Designing a minibinder for a DUF3891 family protein

An arginine stands out on one helix of the target, a DUF3891 family protein from an Anaerolineales bacterium. It offers a binder both a charged tip and a long hydrocarbon stem, and lies between a nonpolar helical patch and a group of strands.

Target sequence: MFPSRKRELIISQREHLRLVAQLALFWGNSQFDRPVLPWEPFRRGVAFHDWHYPELDTLAIIGAPEADWLAITKEGMAAEWGDPVTDIIIKLHLQRLLSINPSEERQALMAQLEAEIVALLPATGFSRADFVWADQITRLCDNISFFFCFEEPRQRTYAVGSRVGRDETLEVTLEVTGDGRVIVSPWPFSVPYIAGTLIGYDAAGYPDKLVPHLVPYHICG

Starting binder, 88 residues: MKRLTKADIDRMKEGNPILAEFIDALQEIGENMDPDASLQEFIAAIDDLPIKFPAVLSGDPDYGDPDELSDLMLQVTLDFADRQEERQ

In silico complex, binder last:
Amino acid sequence: MFPSRKRELIISQREHLRLVAQLALFWGNSQFDRPVLPWEPFRRGVAFHDWHYPELDTLAIIGAPEADWLAITKEGMAAEWGDPVTDIIIKLHLQRLLSINPSEERQALMAQLEAEIVALLPATGFSRADFVWADQITRLCDNISFFFCFEEPRQRTYAVGSRVGRDETLEVTLEVTGDGRVIVSPWPFSVPYIAGTLIGYDAAGYPDKLVPHLVPYHICG
Amino acid sequence: MKRLTKADIDRMKEGNPILAEFIDALQEIGENMDPDASLQEFIAAIDDLPIKFPAVLSGDPDYGDPDELSDLMLQVTLDFADRQEERQ
Repeated sequence: MFPSRKRELIISQREHLRLVAQLALFWGNSQFDRPVLPWEPFRRGVAFHDWHYPELDTLAIIGAPEADWLAITKEGMAAEWGDPVTDIIIKLHLQRLLSINPSEERQALMAQLEAEIVALLPATGFSRADFVWADQITRLCDNISFFFCFEEPRQRTYAVGSRVGRDETLEVTLEVTGDGRVIVSPWPFSVPYIAGTLIGYDAAGYPDKLVPHLVPYHICG
Repeated sequence: MKRLTKADIDRMKEGNPILAEFIDALQEIGENMDPDASLQEFIAAIDDLPIKFPAVLSGDPDYGDPDELSDLMLQVTLDFADRQEERQ
């Protein structure tokens, strides 16, 4: 769950995930290709990358005890999605998160994920490099929603592949502004802007007593 | 991955007429929206629904627990996106 840094508001991991899924649905334009992977299984991997969190989760995404975060991450590692493309995308996401603050336990889990990915690859007909290229899309969509859900102004830049079959990336900058818009440049989506609402709740009493708020998002170039 | 079944949806609606009305409206959008509507128009319709039913989100015992509601909203959206991809 995302405790807002602006107000006493919680956005659940499942609402964050719903935004990420919607971003993935709009991926691609004349400058940004879809991955070579089957599109529907790929975007399901993006959509469900954090599904192992319960709907009304209480695990703070930053500052949670390591043991609690690892326990829930292991649930994500054990999940099966019925499609090896979807499974590999989710496993790559988890592996990338585990790599941020290395430890002996994290390194062991990363090695387990690597063995699982290697075992799944032959069934897909695609290379690990094809999946790593696609994971850049997952990472960008996830981080757009992640920094929005904290409601804190900040800027980050991510390498994102533009054209399949080329060894080139573009640096895509996301900026959460002081008024809560998210600016993404160069723009990688198929529509001029992405707007909608998430459901947030008062931090006091969450999750046992829910006082809802509609949290508008505006994502543009 | 848990896909919400008809039995799951019926359980979510049980004993809660306002939540049942919200879920019925959500399923109506998912099943009967103009097949020529853009994905952007579909998402806008889904996101307008909580505005029309603010009591569903209040945590009032008469409206039930909104547990699984985000999951259902996402499932309906992805099902529409899948149908649009298949039509192309």

That arginine is R18, and the starting binder meets the surface around it mainly with helices 3 and 4 and the loop between them. All structures and binding effects here are computed predictions, and experiments might show something different. Each mutant is made from the incumbent, the best design so far, and compared with it.

1. Problem: E28D shortens an acid in binder helix 2, and M33F puts a ring in a loop. Neither original residue touches the target steadily. What follows? Solution: The predicted effect is positive, and the mutant becomes the incumbent. The new residues also lack steady contacts, but binder P66 now rests against target L56 and Y201. An indirect adjustment of the binder may be responsible, and neither edit can be credited alone.

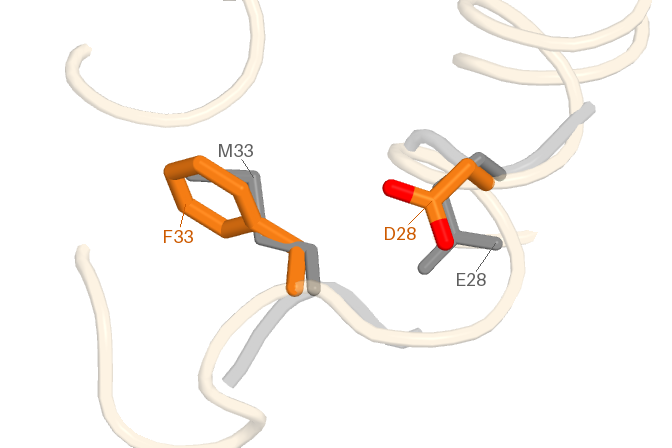
E28D and M33F, with old side chains gray and new ones orange; target residues, blue in other close-ups, are too distant to appear. The close-ups each come from a single predicted structure, whose polar contacts are dashed; the text follows the consensus of the predictions, so the two can differ.

2. Problem: Binder I51, in helix 3, grazes target L214. What does I51V do by removing one carbon? Solution: It is predicted to destabilize the complex, so isoleucine stays. Valine still brushes L214, while binder P66 loses target L56. A shorter side chain may cover this strand less well, although the local contacts show little difference.

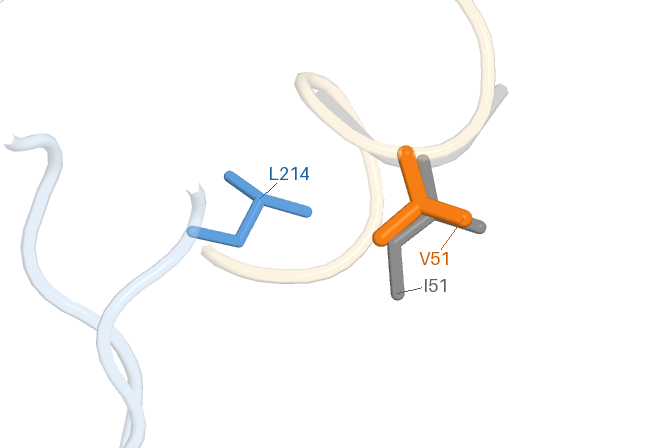
I51V beside target L214.

3. Problem: L39F enlarges a helix 3 leucine that lies against target L25 and F26, while D65P removes a loop acid near target E55. How does the pair fare? Solution: The predicted effect is strongly negative, and both edits are dropped. The binder can no longer be placed reliably. The ring could crowd the patch or proline could distort the loop, but the two cannot be separated.

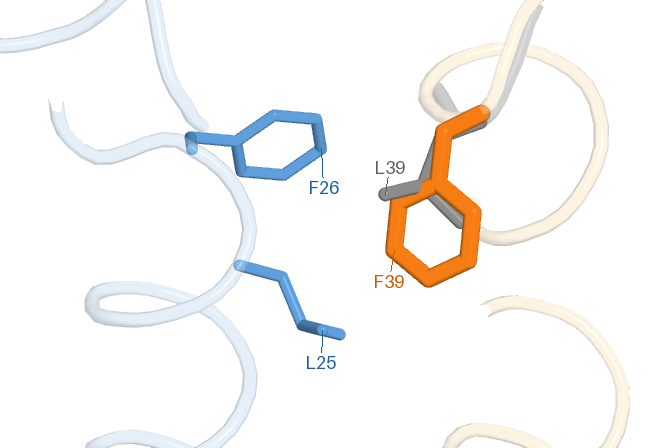
L39F with target L25 and F26.

4. Problem: Binder D71, in helix 4, forms a salt bridge with target R14 and sits near target E55. What happens when D71E extends the same charge by one carbon? Solution: The edit is predicted to destabilize the complex greatly and is discarded. No dependable binding arrangement emerges. Aspartate's short reach may let it pair with R14 while limiting repulsion from E55.

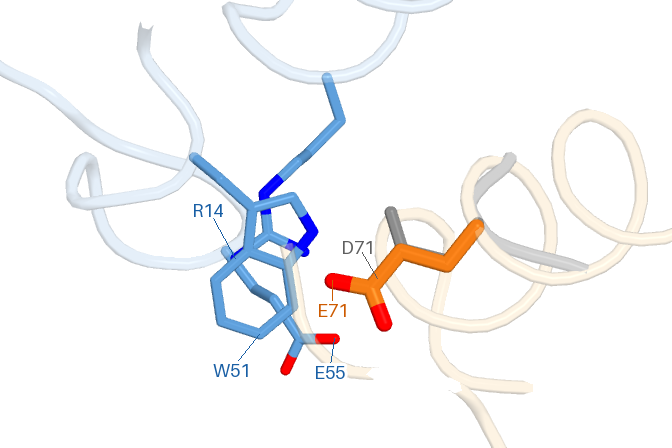
D71E overlaid on the incumbent's pose, with target R14, W51 and E55.

5. Problem: In helix 4, L74E replaces a leucine touching target R18 and A21, and A81P replaces an alanine touching target L25. What is their joint effect? Solution: The predicted effect is strongly negative, and the incumbent stands. The mutant's position on the target is uncertain. Burying an acid and interrupting a helix with proline are both plausible costs, with neither isolated here.

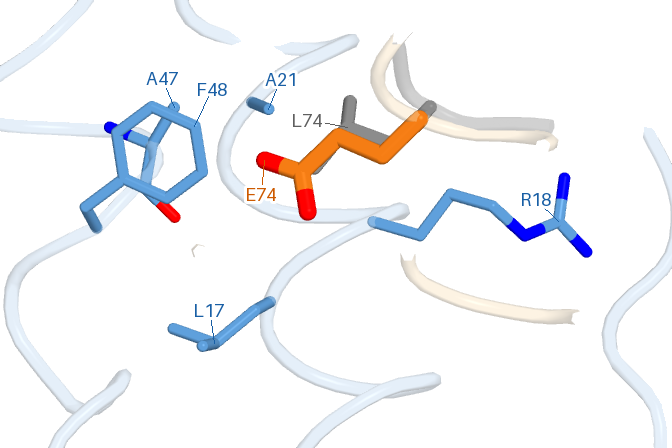
L74E overlaid on the incumbent's pose, among target L17, R18, A21, A47 and F48.

6. Problem: Binder loop residue S58 lightly touches target L210 and P212. How does the larger, nonpolar side chain of S58L fare? Solution: A large negative effect is predicted, so serine remains. Leucine only skims the same two residues, while binder D47 loses its hydrogen bond to the target T197 backbone and binder L74 loses target A21. The added bulk seems to disturb the binder's seating without adding useful packing.

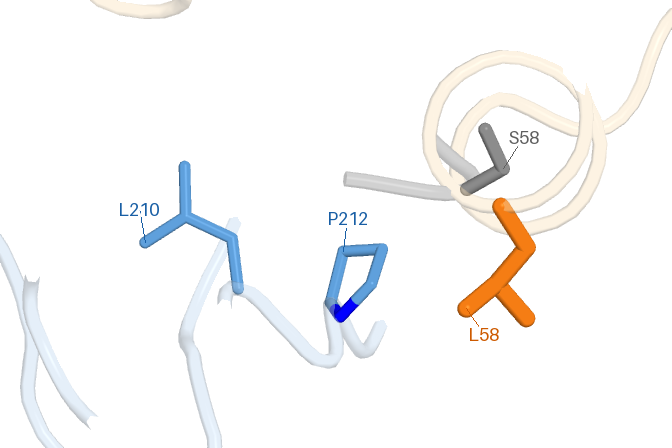
S58L near target L210 and P212.

7. Problem: In the same loop, binder L57 lies against target I199, P212 and L214. What comes of L57F? Solution: The edit is predicted to stabilize the complex and joins the incumbent. Phenylalanine keeps I199 and P212 but leaves L214, and binder P50 now meets I199 too. Meanwhile binder P66 loses target L56 and Y201, and binder L78 loses target F48. The flat ring probably fits this nonpolar strand surface well enough to outweigh those losses.

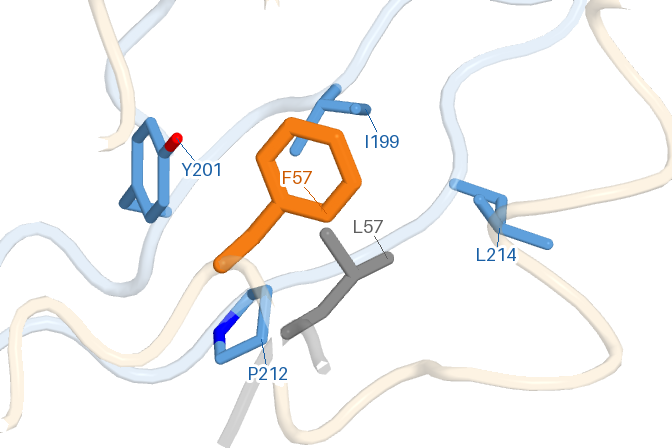
L57F with target I199, Y201, P212 and L214.

8. Problem: Binder L74 nestles against target R18 and A21. What does a much larger hydrophobic side chain, L74W, do there? Solution: It is predicted to destabilize the complex severely, and leucine is kept. With no trustworthy placement, there are no new contacts to read. The space against the target helix is probably too tight for an indole ring.

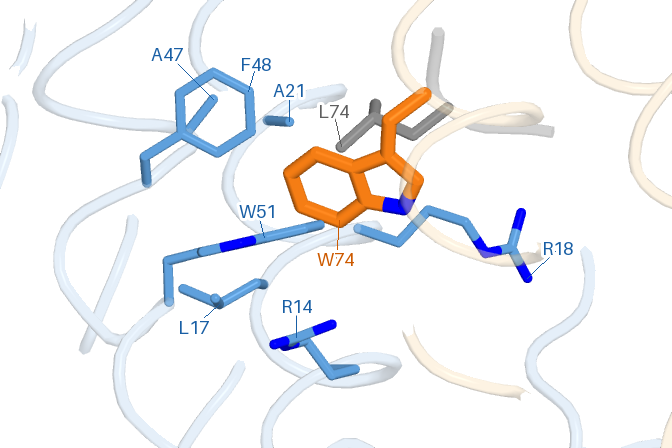
L74W among target residues including R18, A21, F48 and W51.

9. Problem: Binder Q40, in helix 3, touches target F26 and V191 and hydrogen-bonds to the backbone of target Y193. What is the effect of Q40A? Solution: The predicted effect is strongly negative, leaving the incumbent unchanged. Alanine reaches only F26. Packing also lapses between binder D47, D71 and L74 and target T197, R14 and A21, respectively. Glutamine may act as an anchor that helps position both helices.

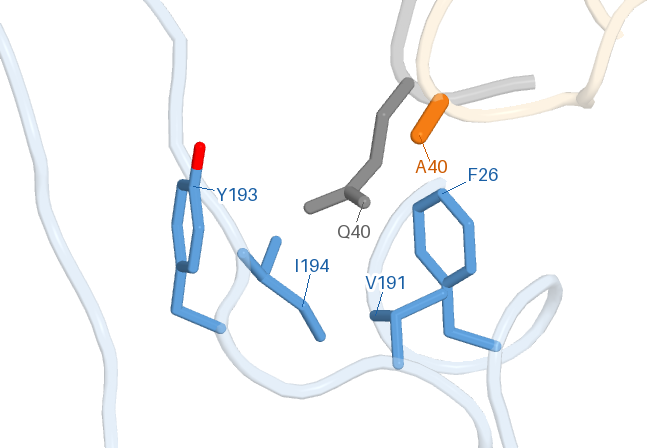
Q40A with target F26, V191, Y193 and I194.

10. Problem: Q40M exchanges that glutamine, with the same three target partners, for a nonpolar side chain of similar length. How does it compare? Solution: This edit is also predicted to destabilize the complex greatly and is set aside. Methionine lies against target F26, V191, Y193 and I194, but the hydrogen bond is gone. Taken with alanine, this suggests that the amide supplies something that broader packing cannot replace.

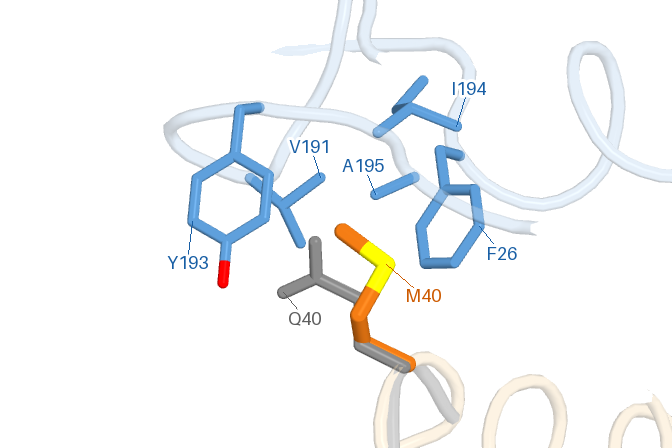
Q40M with target F26, V191, Y193, I194 and A195.

11. Problem: Binder I51 now rests on target L214. What happens when I51K introduces a long, positively charged side chain? Solution: The predicted effect is positive, and this mutant is the new incumbent. Lysine keeps the same partner, so the contacts do not explain the gain. One reading that also fits valine is that reach matters: lysine's stem can cover L214 while its charge stays in water.

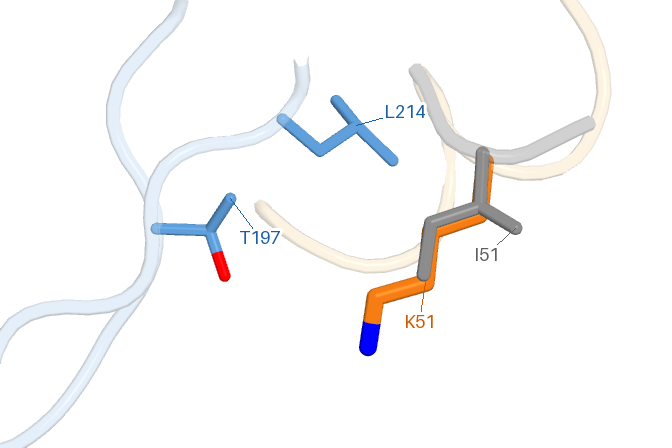
I51K beside target T197 and L214.

12. Problem: Q40E adds a charge where glutamine now touches target F26 and V191. D47P, also in helix 3, replaces an aspartate that pairs with target R18 and hydrogen-bonds to the target T197 backbone. What results? Solution: The pair is predicted to destabilize the complex greatly and is rejected. The binder shifts, and its E40 has no steady partner. Binder P47 touches target Q22 and makes a backbone hydrogen bond with T197, but the salt bridge is gone. Binder K2, L39 and I43 lose target W51, L25 and Q22, respectively. Either edit could have unseated the helix.

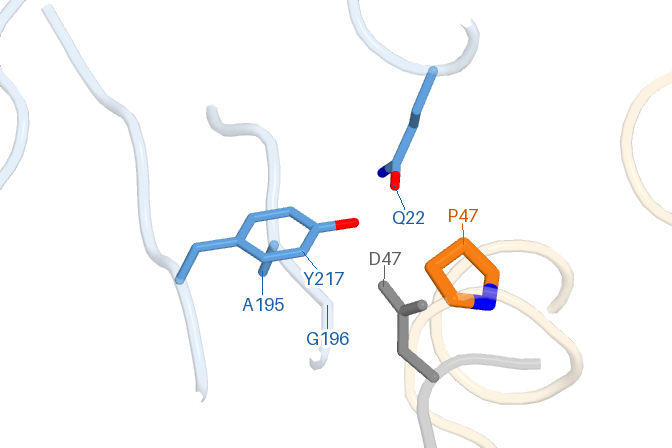
D47P with the two binders overlaid, near target Q22, A195, G196 and Y217.

13. Problem: L39Y changes the leucine on target L25 and F26, and L74D changes the one on target R18 and A21. How does the complex respond? Solution: The predicted effect is strongly negative, so both leucines stay. The binder adopts a different orientation. Its Y39 touches target R181 and H218 and hydrogen-bonds to the target backbone from P216 to H218, while its D74 pairs with R18 and meets target G196 and T197. These new contacts apparently fail to repay the loss of the original nonpolar fit.

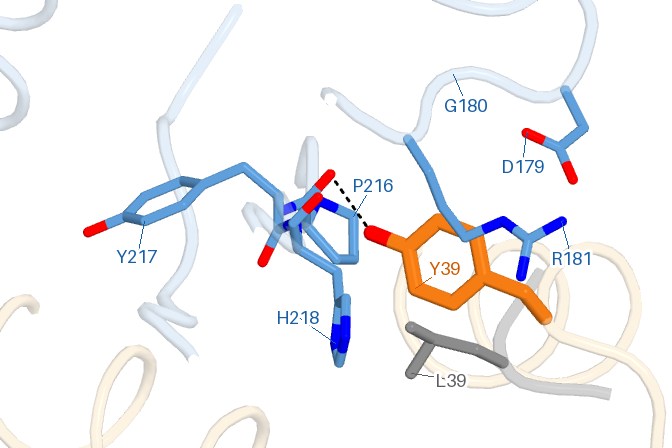
L39Y with the two binders overlaid, near target R181, P216, Y217 and H218.

14. Problem: Binder T77, in helix 4, makes only glancing contact with target Q22 and L25. What does the longer side chain of T77Q bring? Solution: A negative effect is predicted, and threonine is retained. Glutamine hydrogen-bonds to Q22, and binder L78 regains target F48, so the contacts alone do not account for the result. Ordering a flexible amide and stripping its water may cost more than the bond returns.

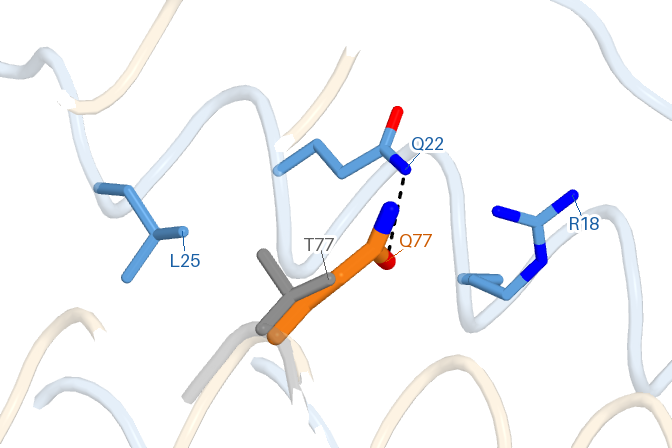
T77Q with target R18, Q22 and L25.

15. Problem: L74K puts lysine where binder leucine meets target R18 and A21. Which way does the prediction go? Solution: The edit is predicted to destabilize the complex severely and is not kept. No reliable bound arrangement is found. A partly buried positive charge beside R18 is probably costly, and all the mutants at this position are consistent with a snug, nonpolar site.

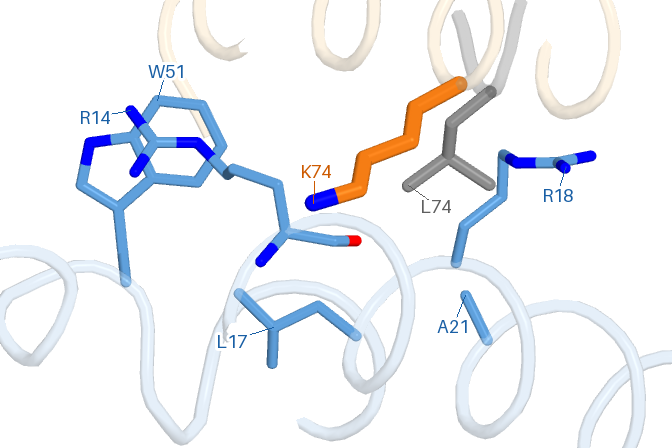
L74K overlaid on the incumbent's pose, with target R14, L17, R18, A21 and W51.

16. Problem: Near the binder's N terminus, K2 leans on target W51. What does K2W change? Solution: The predicted effect is about neutral, and the incumbent holds. Tryptophan spreads across target F48, W51 and W81. Wider aromatic contact may bring little net benefit when it requires pinning down a mobile chain end.

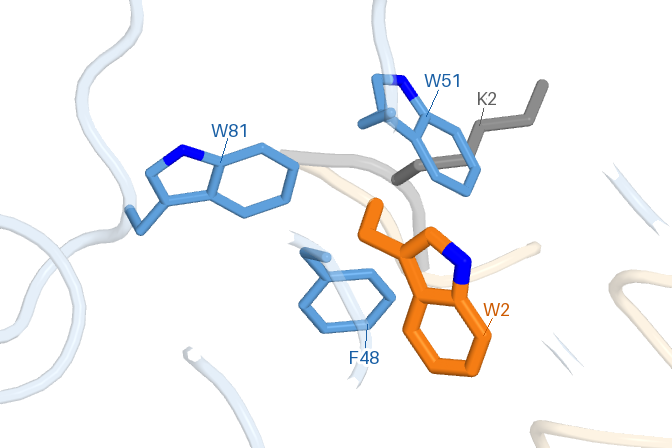
K2W with target F48, W51 and W81.

17. Problem: Binder I43, in helix 3, sits against target Q22 and F26. How does an acid, I43E, fare there? Solution: It is predicted to destabilize the complex, so isoleucine remains. Glutamate keeps both partners and hydrogen-bonds to Q22. Binder D47 gains contact with target G196 and a hydrogen bond to target T197, but loses its salt bridge with target R18. Binder L74 trades target A21 for F48, and binder L78 leaves target L25. The new polar contacts seem not to offset the disturbed packing and lost charge pair.

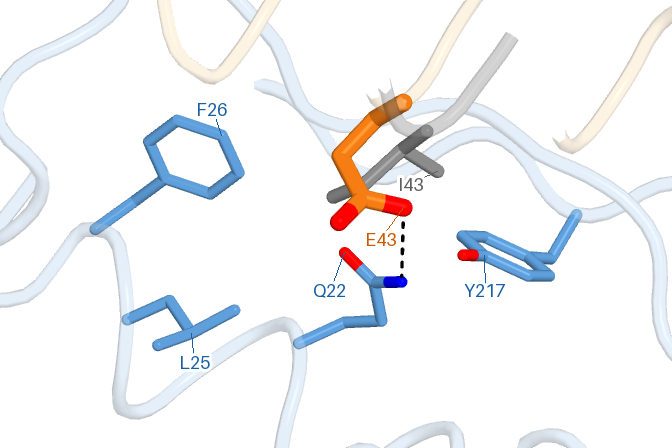
I43E with target Q22, L25, F26 and Y217.

The best design overall is mutant 11, which carries E28D, M33F, I51K and L57F. Relative to the start, their combined predicted effect is strongly positive, and the interface is modelled with confidence.

Final binder: MKRLTKADIDRMKEGNPILAEFIDALQDIGENFDPDASLQEFIAAIDDLPKKFPAVFSGDPDYGDPDELSDLMLQVTLDFADRQEERQ

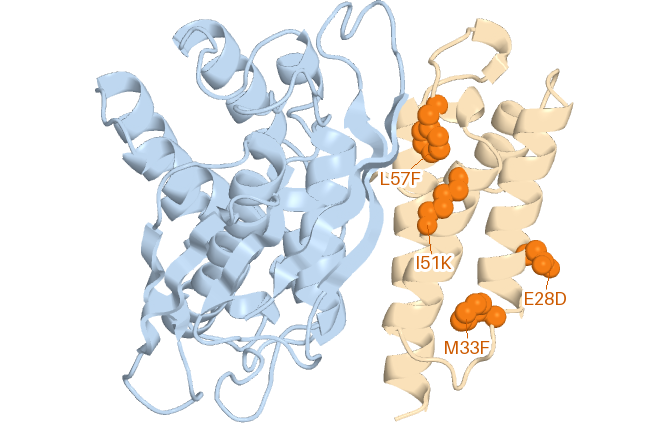
The whole final complex, with the target pale blue, the binder pale orange and side chains that differ from the start as orange spheres.

The predictions favor a binder with a core of modestly sized nonpolar side chains: L39 and I43 around target F26, L78 and A81 on target L25, and L74 against target R18 and A21. On the target's strands, they favor an aromatic ring at binder position 57 over target I199 and P212, and lysine ahead of isoleucine or valine at binder position 51 over target L214.

Around this core, the favored polar residues have particular shapes. Glutamine is preferred to alanine or methionine at binder position 40, even though its hydrogen bond to target Y193 is absent from the final model. Aspartate is preferred to glutamate at binder position 71, opposite target R14. Binder D47, D82 and E85 form salt bridges with target R18, R43 and R34, respectively, and binder S70 hydrogen-bonds to target E15, although no mutant isolates their contributions.

The predictions argue against bulk or charge at binder position 74, leucine at 58, an acid at 43 and glutamine at 77. Prolines in the contact helices and aromatic rings at binder position 39 also look risky, though they appear only in paired edits. An extra hydrogen bond or a wider contact is not enough by itself: the favored designs keep both helices seated, with their nonpolar core and salt bridges intact.